# Tuning a minibinder against an acyl carrier protein

The target is the acyl carrier protein of Corynebacterium pseudodiphtheriticum.

Target sequence: MIDSAEFQRFLLEEKERITEEPFAGTEIDESTSLKDELGLDSLALLELCLVINQKYGTDISDRHTEYLSTVGDLIRVANETLPGKQFERGHSC

Starting binder: MSARELLLETLREIAGGDEVGFEFARETGLRALREVSPSASVFEATRAALRAVYASMVLAAMRGDREIGRFFRRNRRKMREADRRLAAQ

Modelled complex:
């Protein structure tokens, strides 16, 4: 499982690098909007997912990005696609 | 100047001498242009195609394409700058 506080710090650092715009606030939480509060358009969000996959070994895809609204959504999908978790889909009844 | 011509000039500027990255971007961008609204301005159509190219390179990198991933990392800033310029038109 991904540590939420560590993830939030990583997300802010990468968001600033990707967008080249500093985050005006001091903190985020799981309800923070990716688009409205962090300023991530669809391309920046897709790029952010790439760097998350590289850091944590997750497998977030473009399909997931259509439904990502908040930081909490992103944490959830990252945890769902961690190595070992992905095999749950292969055991459909 | 047509959206096709503007797109190809923009992609050439981004790619420099990297022919593999340019060919991937050209094929992807021209395909995306076929699906843009015929009522779009030249700048809107070019931007839509450029954004499709950007997304396709990120997806290729996600799937482990080392050549396209390297091209994307080297040129992502130039692509973002071009996107901003096209948006400002």
């Amino acid at each position: 499982m991904i540590d939420s506080a560590e993830f939030q710090r990583f997300l802010l650092e990468e968001k600033e690098r990707i967008t080249e715009e500093p985050f005006a606030g001091t903190e985020i939480d799981e309800s923070t909007s990716l688009k409205d509060e962090l300023g991530l358009d669809s391309l920046a969000l897709l790029e952010l997912c790439l760097v998350i996959n590289q850091k944590y070994g997750t497998d977030i895809s473009d399909r997931h990005t259509e439904y990502l609204s908040t930081v909490g959504d992103l944490i959830r999908v990252a945890n769902e696609t961690l190595p070992g978790k992905q095999f749950e889909r292969g055991h459909s009844c | 100047m047509s959206a096709r011509e503007l797109l190809l000039e923009t992609l050439r500027e981004i790619a420099g001498g990297d022919e593999v990255g340019f060919e991937f971007a050209r094929e992807t961008g021209l395909r995306a242009l076929r699906e843009v609204s015929p009522s779009a301005s030249v700048f809107e159509a070019t931007r839509a195609a450029l954004r499709a190219v950007y997304a396709s390179m990120v997806l290729a990198a996600m799937r482990g394409d080392r050549e396209i991933g390297r091209f994307f990392r080297r040129n992502r800033r130039k692509m973002r700058e071009a996107d901003r310029r096209l948006a400002a038109q």

Every structure and every shift in binding described here is predicted rather than measured.

## Step 1: Leu11Ile

Problem: Binder Leu11, in helix 1, has no lasting target contact. Which way does predicted affinity move with Leu11Ile?

Solution: It stays about level. Isoleucine makes no contact either and probably fills a similar space. The starting binder remains the working design.

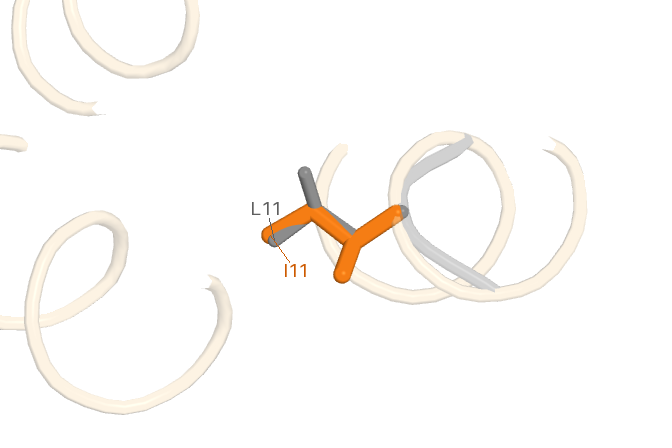
Leu11Ile, with the old binder overlaid on the new pose, old side chain gray and new orange; target residues, blue in other close-ups, are too distant to appear. Each close-up shows one of several predicted models, with close polar atoms joined by dashes; the description keeps to bonds found in a majority of the models.

## Step 2: Ala61Met

Problem: Binder Ala61, in helix 3, rests against target Leu50. Does Ala61Met leave predicted affinity where it was?

Solution: No, it increases greatly. Methionine also meets Leu50 and may cover that hydrophobic side chain more fully. Although binder Arg84 loses its salt bridge to target Glu20, the change is kept.

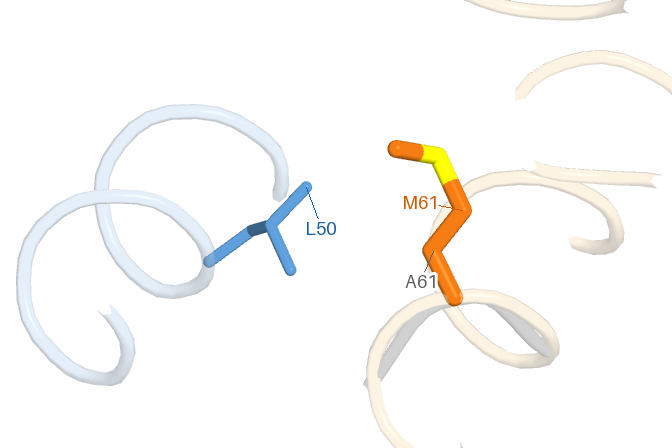
Ala61Met beside target Leu50.

## Step 3: Met57Phe

Problem: Binder Met57, in helix 3, makes no regular target contact. Put plainly, is Met57Phe predicted to help or harm binding?

Solution: It harms it badly and is dropped. Phenylalanine gains no contact. Binder Phe72 and Arg76 lose packing against target Glu47 and Ile18, respectively, though the Arg84 bridge returns. The rigid ring may nudge helix 4.

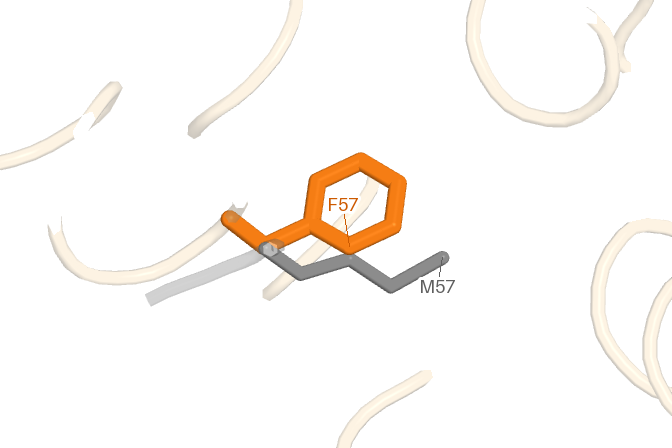
Met57Phe, with no target residue near enough to show.

## Step 4: Leu59Arg + Met79Leu

Problem: Binder Leu59, in helix 3, touches target Leu46 and Asp62, while binder Met79, in helix 4, lacks a target partner. What is the expected effect of Leu59Arg + Met79Leu?

Solution: Binding is expected to diminish sharply, so neither stays. Arginine forms a salt bridge with Asp62 but leaves Leu46. That may be a poor trade, though the two changes are not separated here.

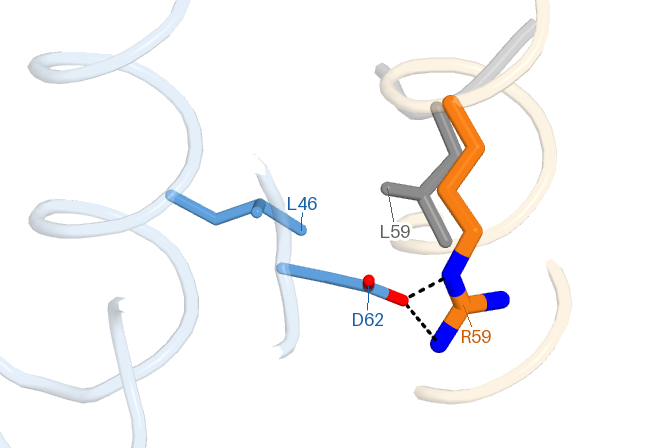
Leu59Arg with target Leu46 and Asp62.

## Step 5: Tyr54Arg + Leu59Ser

Problem: Binder Tyr54, in helix 3, lies against target Leu43 and Glu47 and hydrogen-bonds to the latter. Binder Leu59 meets target Leu46 and Asp62. Is predicted binding worse or better with Tyr54Arg + Leu59Ser?

Solution: Worse, and both are discarded. Arginine retains only Leu43 and serine only Asp62. Losing the hydrogen bond or the hydrophobic packing could be responsible.

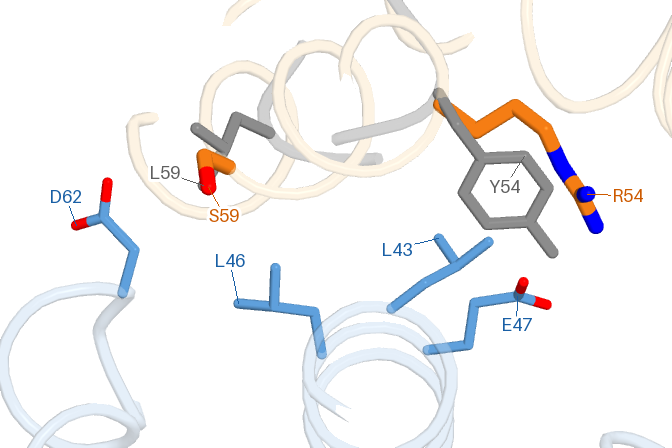
Tyr54Arg + Leu59Ser among target Leu43, Leu46, Glu47 and Asp62.

## Step 6: Arg84Lys

Problem: Binder Arg84, in helix 4, currently has no stable target contact. Where does Arg84Lys send predicted affinity?

Solution: Steeply downward, so arginine stays. Lysine keeps the charge and likewise has no partner. The contacts do not explain this result.

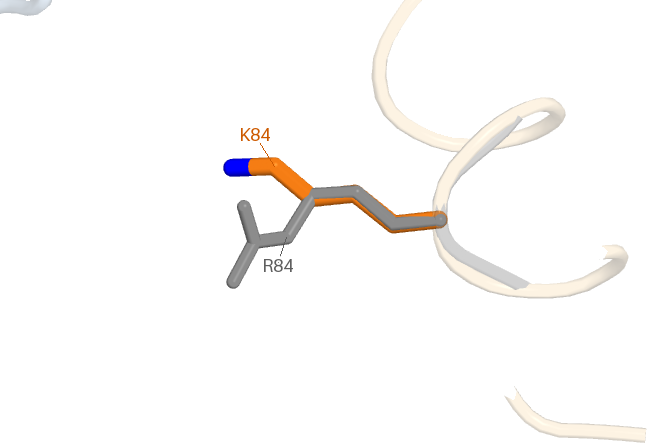
Arg84Lys, with the old binder overlaid on the new pose and no target residue in range.

## Step 7: Leu59Asn

Problem: Binder Leu59 sits against target Leu46 and Asp62. Does modelled affinity hold steady with Leu59Asn?

Solution: No, it rises, and the change joins the working design. Asparagine only grazes target Leu50, and the binder repositions. Its Arg47 and Arg51 gain hydrogen bonds to target Ser42. Arg51 loses its bridge to target Asp41, and binder Val58 and Met61 lose packing against target Leu46 and Leu50, respectively. The benefit probably comes from the new pose as a whole.

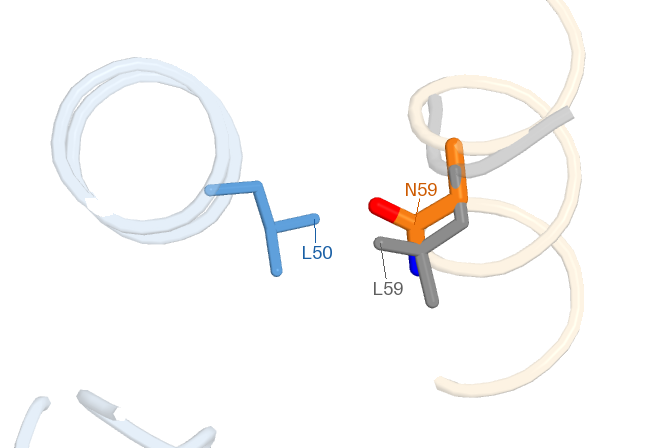
Leu59Asn near target Leu50, with the old binder overlaid on the new pose.

## Step 8: Met79Leu

Problem: Binder Met79 now brushes target Leu43. Does Met79Leu help or harm predicted binding?

Solution: Neither, really, so methionine stays. Leucine touches Leu43 just as lightly. This suggests Leu59Arg caused the loss in step 4, although the pose differed there.

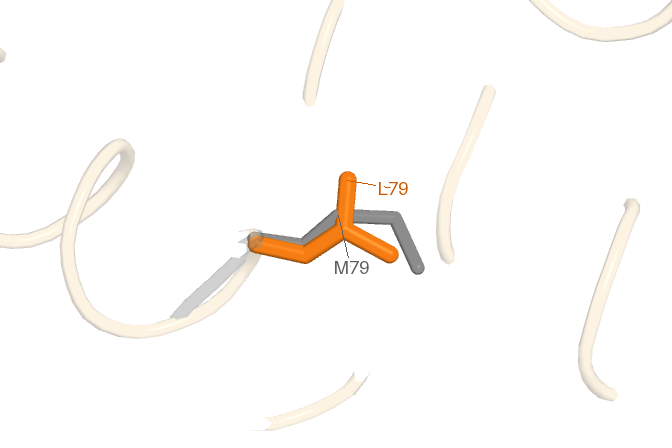
Met79Leu, with no target residue close enough to draw.

## Step 9: Met61Ser

Problem: Binder Met61 now only skims target Glu47. In short, what should we expect from Met61Ser?

Solution: Essentially no effect on binding is expected, and methionine is retained. Serine has no lasting contact. Bulk here seems to matter little once the residue has moved off target Leu50.

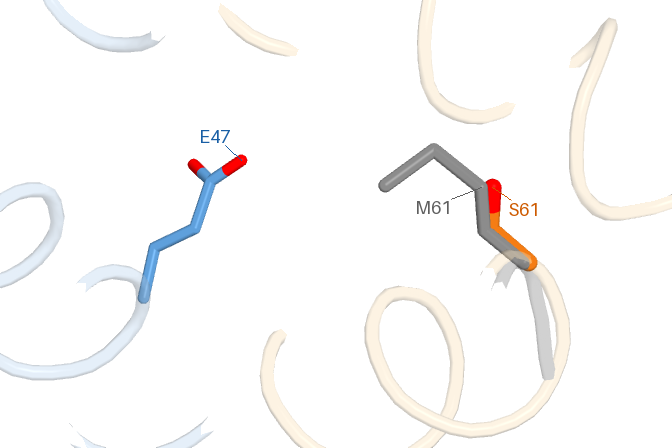
Met61Ser near target Glu47.

## Step 10: Phe22Tyr + Asn59Arg

Problem: Binder Phe22, in helix 2, lies outside the interface, and binder Asn59 grazes target Leu50. Is computed binding worse or better with Phe22Tyr + Asn59Arg?

Solution: Much worse, and neither is kept. Tyrosine finds no partner, while arginine bridges to target Asp62. The pose moves, costing binder Arg51 its own Asp62 bridge and binder Arg47 its bond to target Ser42. Arg59 may compete with Arg51, though Phe22Tyr could also contribute.

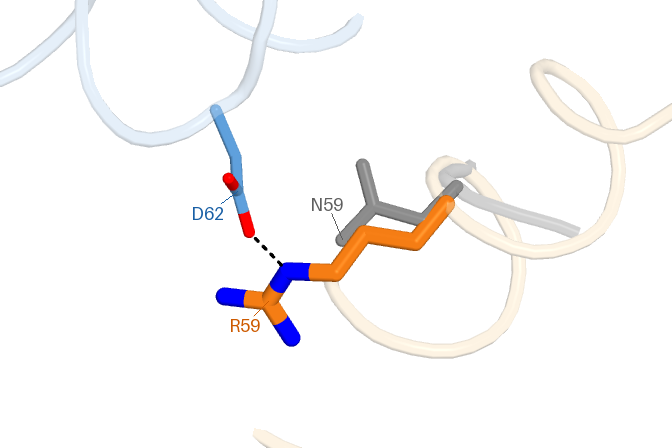
Asn59Arg beside target Asp62, with the old binder overlaid on the new pose.

## Step 11: Tyr54Ser + Met62Leu

Problem: Binder Tyr54 contacts target Leu43 and hydrogen-bonds to Glu47. Binder Met62, also in helix 3, covers target Leu50, Val51 and Gln54. Which way does predicted affinity move with Tyr54Ser + Met62Leu?

Solution: Upward, and both carry forward. Serine keeps Leu43, while leucine keeps Val51 and Gln54. More compact side chains may let the helix settle better, but neither change can be credited alone.

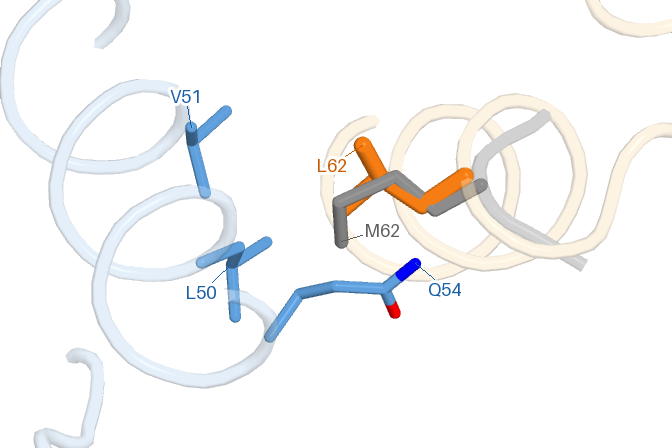
Met62Leu with target Leu50, Val51 and Gln54.

## Step 12: Arg51Gln + Ser54Asn

Problem: Binder Arg51, in helix 3, hydrogen-bonds to target Ser42 and Thr65 and bridges to Asp62. Like binder Ser54, it also touches target Leu43. Does Arg51Gln + Ser54Asn leave predicted affinity intact?

Solution: No, it drops sharply, and the pair is set aside. Both new residues contact only Leu43. Losing arginine's polar network is a likely cause, though Ser54Asn may add to it.

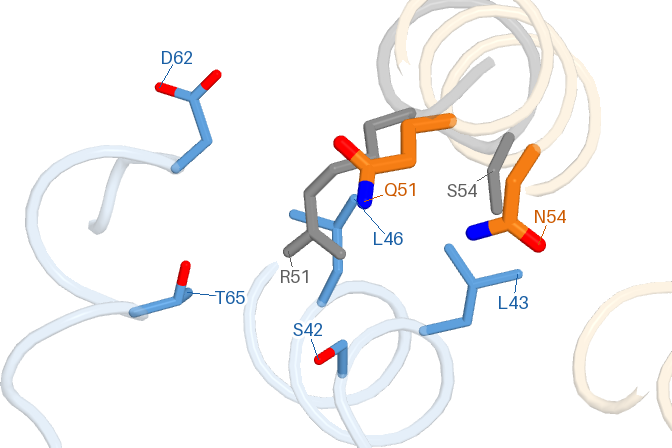
Arg51Gln + Ser54Asn among target Ser42, Leu43, Leu46, Asp62 and Thr65.

## Step 13: Arg51Met + Phe72Val

Problem: Binder Arg51 holds that same network, and binder Phe72, in helix 4, leans on target Glu47. Is Arg51Met + Phe72Val predicted to help or harm binding?

Solution: It harms it, so the working design stands. Methionine meets target Leu43 and Leu46 but makes no polar bonds, and valine scarcely reaches Glu47. The added hydrophobic contact apparently cannot offset the combined losses.

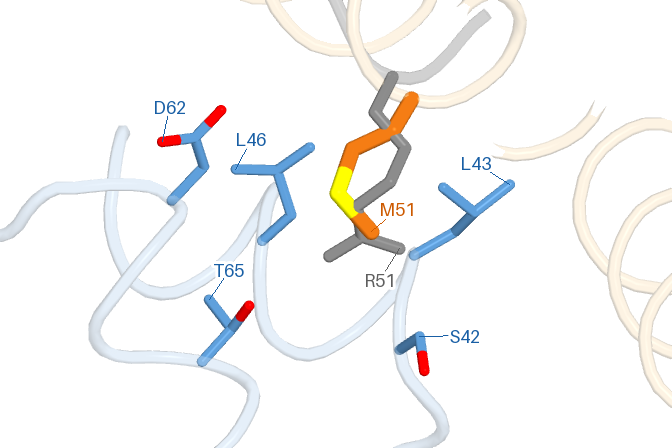
Arg51Met among target Ser42, Leu43, Leu46, Asp62 and Thr65.

## Step 14: Arg51Asn

Problem: Binder Arg51 reaches target Ser42, Leu43, Asp62 and Thr65. Briefly, what is the expected effect of Arg51Asn alone?

Solution: Binding is expected to weaken greatly, so arginine remains. Asparagine keeps only Leu43, and binder Arg47 also releases Ser42. This single change suggests the site needs arginine's reach and charge.

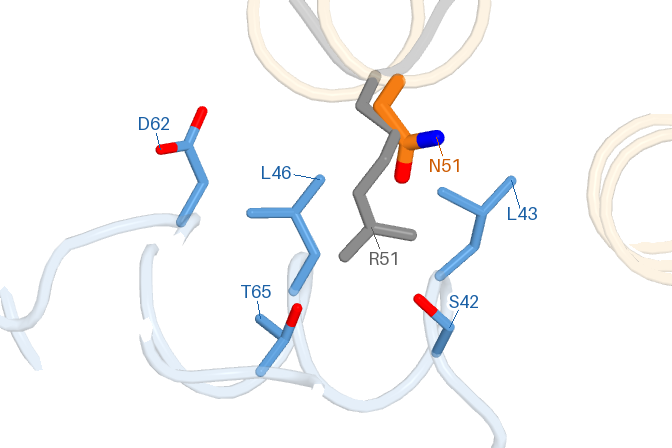
Arg51Asn among target Ser42, Leu43, Leu46, Asp62 and Thr65.

## Step 15: Asn59Ser

Problem: Binder Asn59 lightly touches target Leu50. Is predicted binding worse or better with Asn59Ser?

Solution: Far worse, and asparagine stays. Serine meets target Asp62, earlier contacts return as the binder shifts, and the bonds to target Ser42 disappear. Leucine, arginine and serine here all engage Asp62, so asparagine may suit the newer pose by leaving it to binder Arg51.

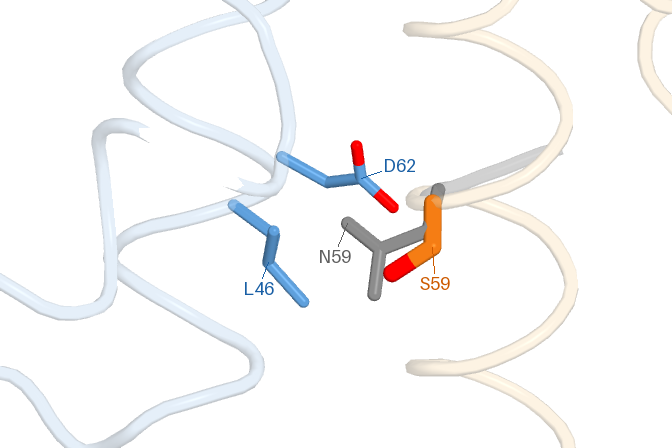
Asn59Ser with target Leu46 and Asp62, the old binder overlaid on the new pose.

## Step 16: Ser54Gln

Problem: Binder Ser54 rests against target Leu43. In which direction does Ser54Gln take predicted affinity?

Solution: Far downward, so serine is retained. Glutamine still meets Leu43, but the binder moves, its Asn59 meets target Asp62, and the bonds to target Ser42 break. The shift probably explains the loss. Size alone does not, since tyrosine also allowed those bonds.

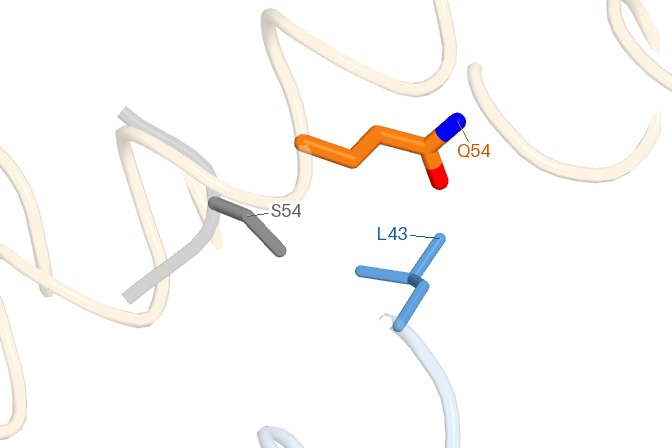
Ser54Gln beside target Leu43, with the old binder overlaid on the new pose.

## Step 17: Arg47Tyr + Arg80Glu

Problem: Binder Arg47, in helix 3, hydrogen-bonds to target Ser42. Binder Arg80, in helix 4, bridges to target Asp41 and lies across Leu43 and Ala44. Does Arg47Tyr + Arg80Glu leave modelled affinity intact?

Solution: No, it falls, and neither is adopted. Tyrosine hardly contacts Ser42, while glutamate keeps Leu43 but puts negative charge beside Asp41. Binder Arg77 also loses its bridge to target Glu20. Repulsion and lost bonds may both contribute.

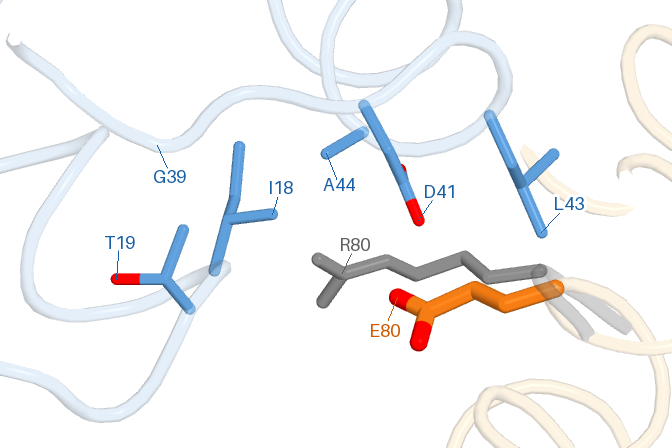
Arg80Glu among target Ile18, Thr19, Gly39, Asp41, Leu43 and Ala44.

## What this target wants

The best design comes from step 11. It carries Tyr54Ser + Leu59Asn + Ala61Met + Met62Leu and is predicted to bind far better than the start, with a confidently modelled interface.

Final binder: MSARELLLETLREIAGGDEVGFEFARETGLRALREVSPSASVFEATRAALRAVSASMVNAMLRGDREIGRFFRRNRRKMREADRRLAAQ

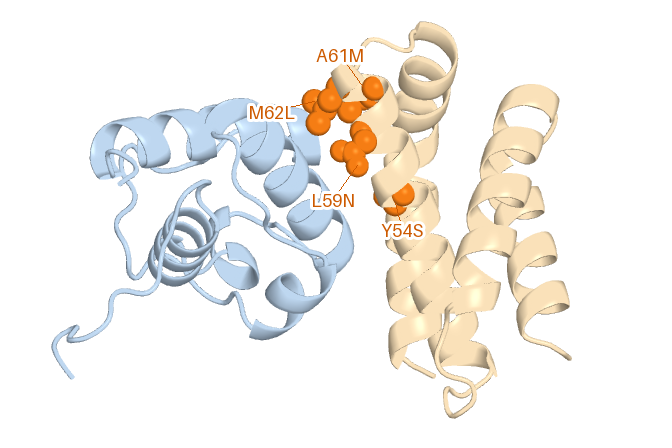
The final complex, with the target pale blue, the binder pale orange and the side chains that differ from the start as orange spheres.

The predictions favor arginines on binder helices 3 and 4 facing the target's acidic and polar groups. Binder Arg51 has strong support, linking target Ser42, Asp62 and Thr65. Binder Arg47 also bonds to Ser42, Arg76 and Arg77 pair with target Glu20, and Arg80 and Arg84 with target Asp41. Alongside them, the binder's hydrophobic Val58, Leu62 and Phe72 cover the target helix bearing Glu47, Leu50, Val51 and Gln54.

On the binder, the predictions also favor asparagine at 59, and serine at 54 together with leucine at 62, while positions 61 and 79 look more tolerant in the newer pose. They disfavor shorter neutral residues at 51, glutamine at 54, phenylalanine at 57, lysine at 84, side chains at 59 that engage target Asp62, and probably negative charge beside target Asp41.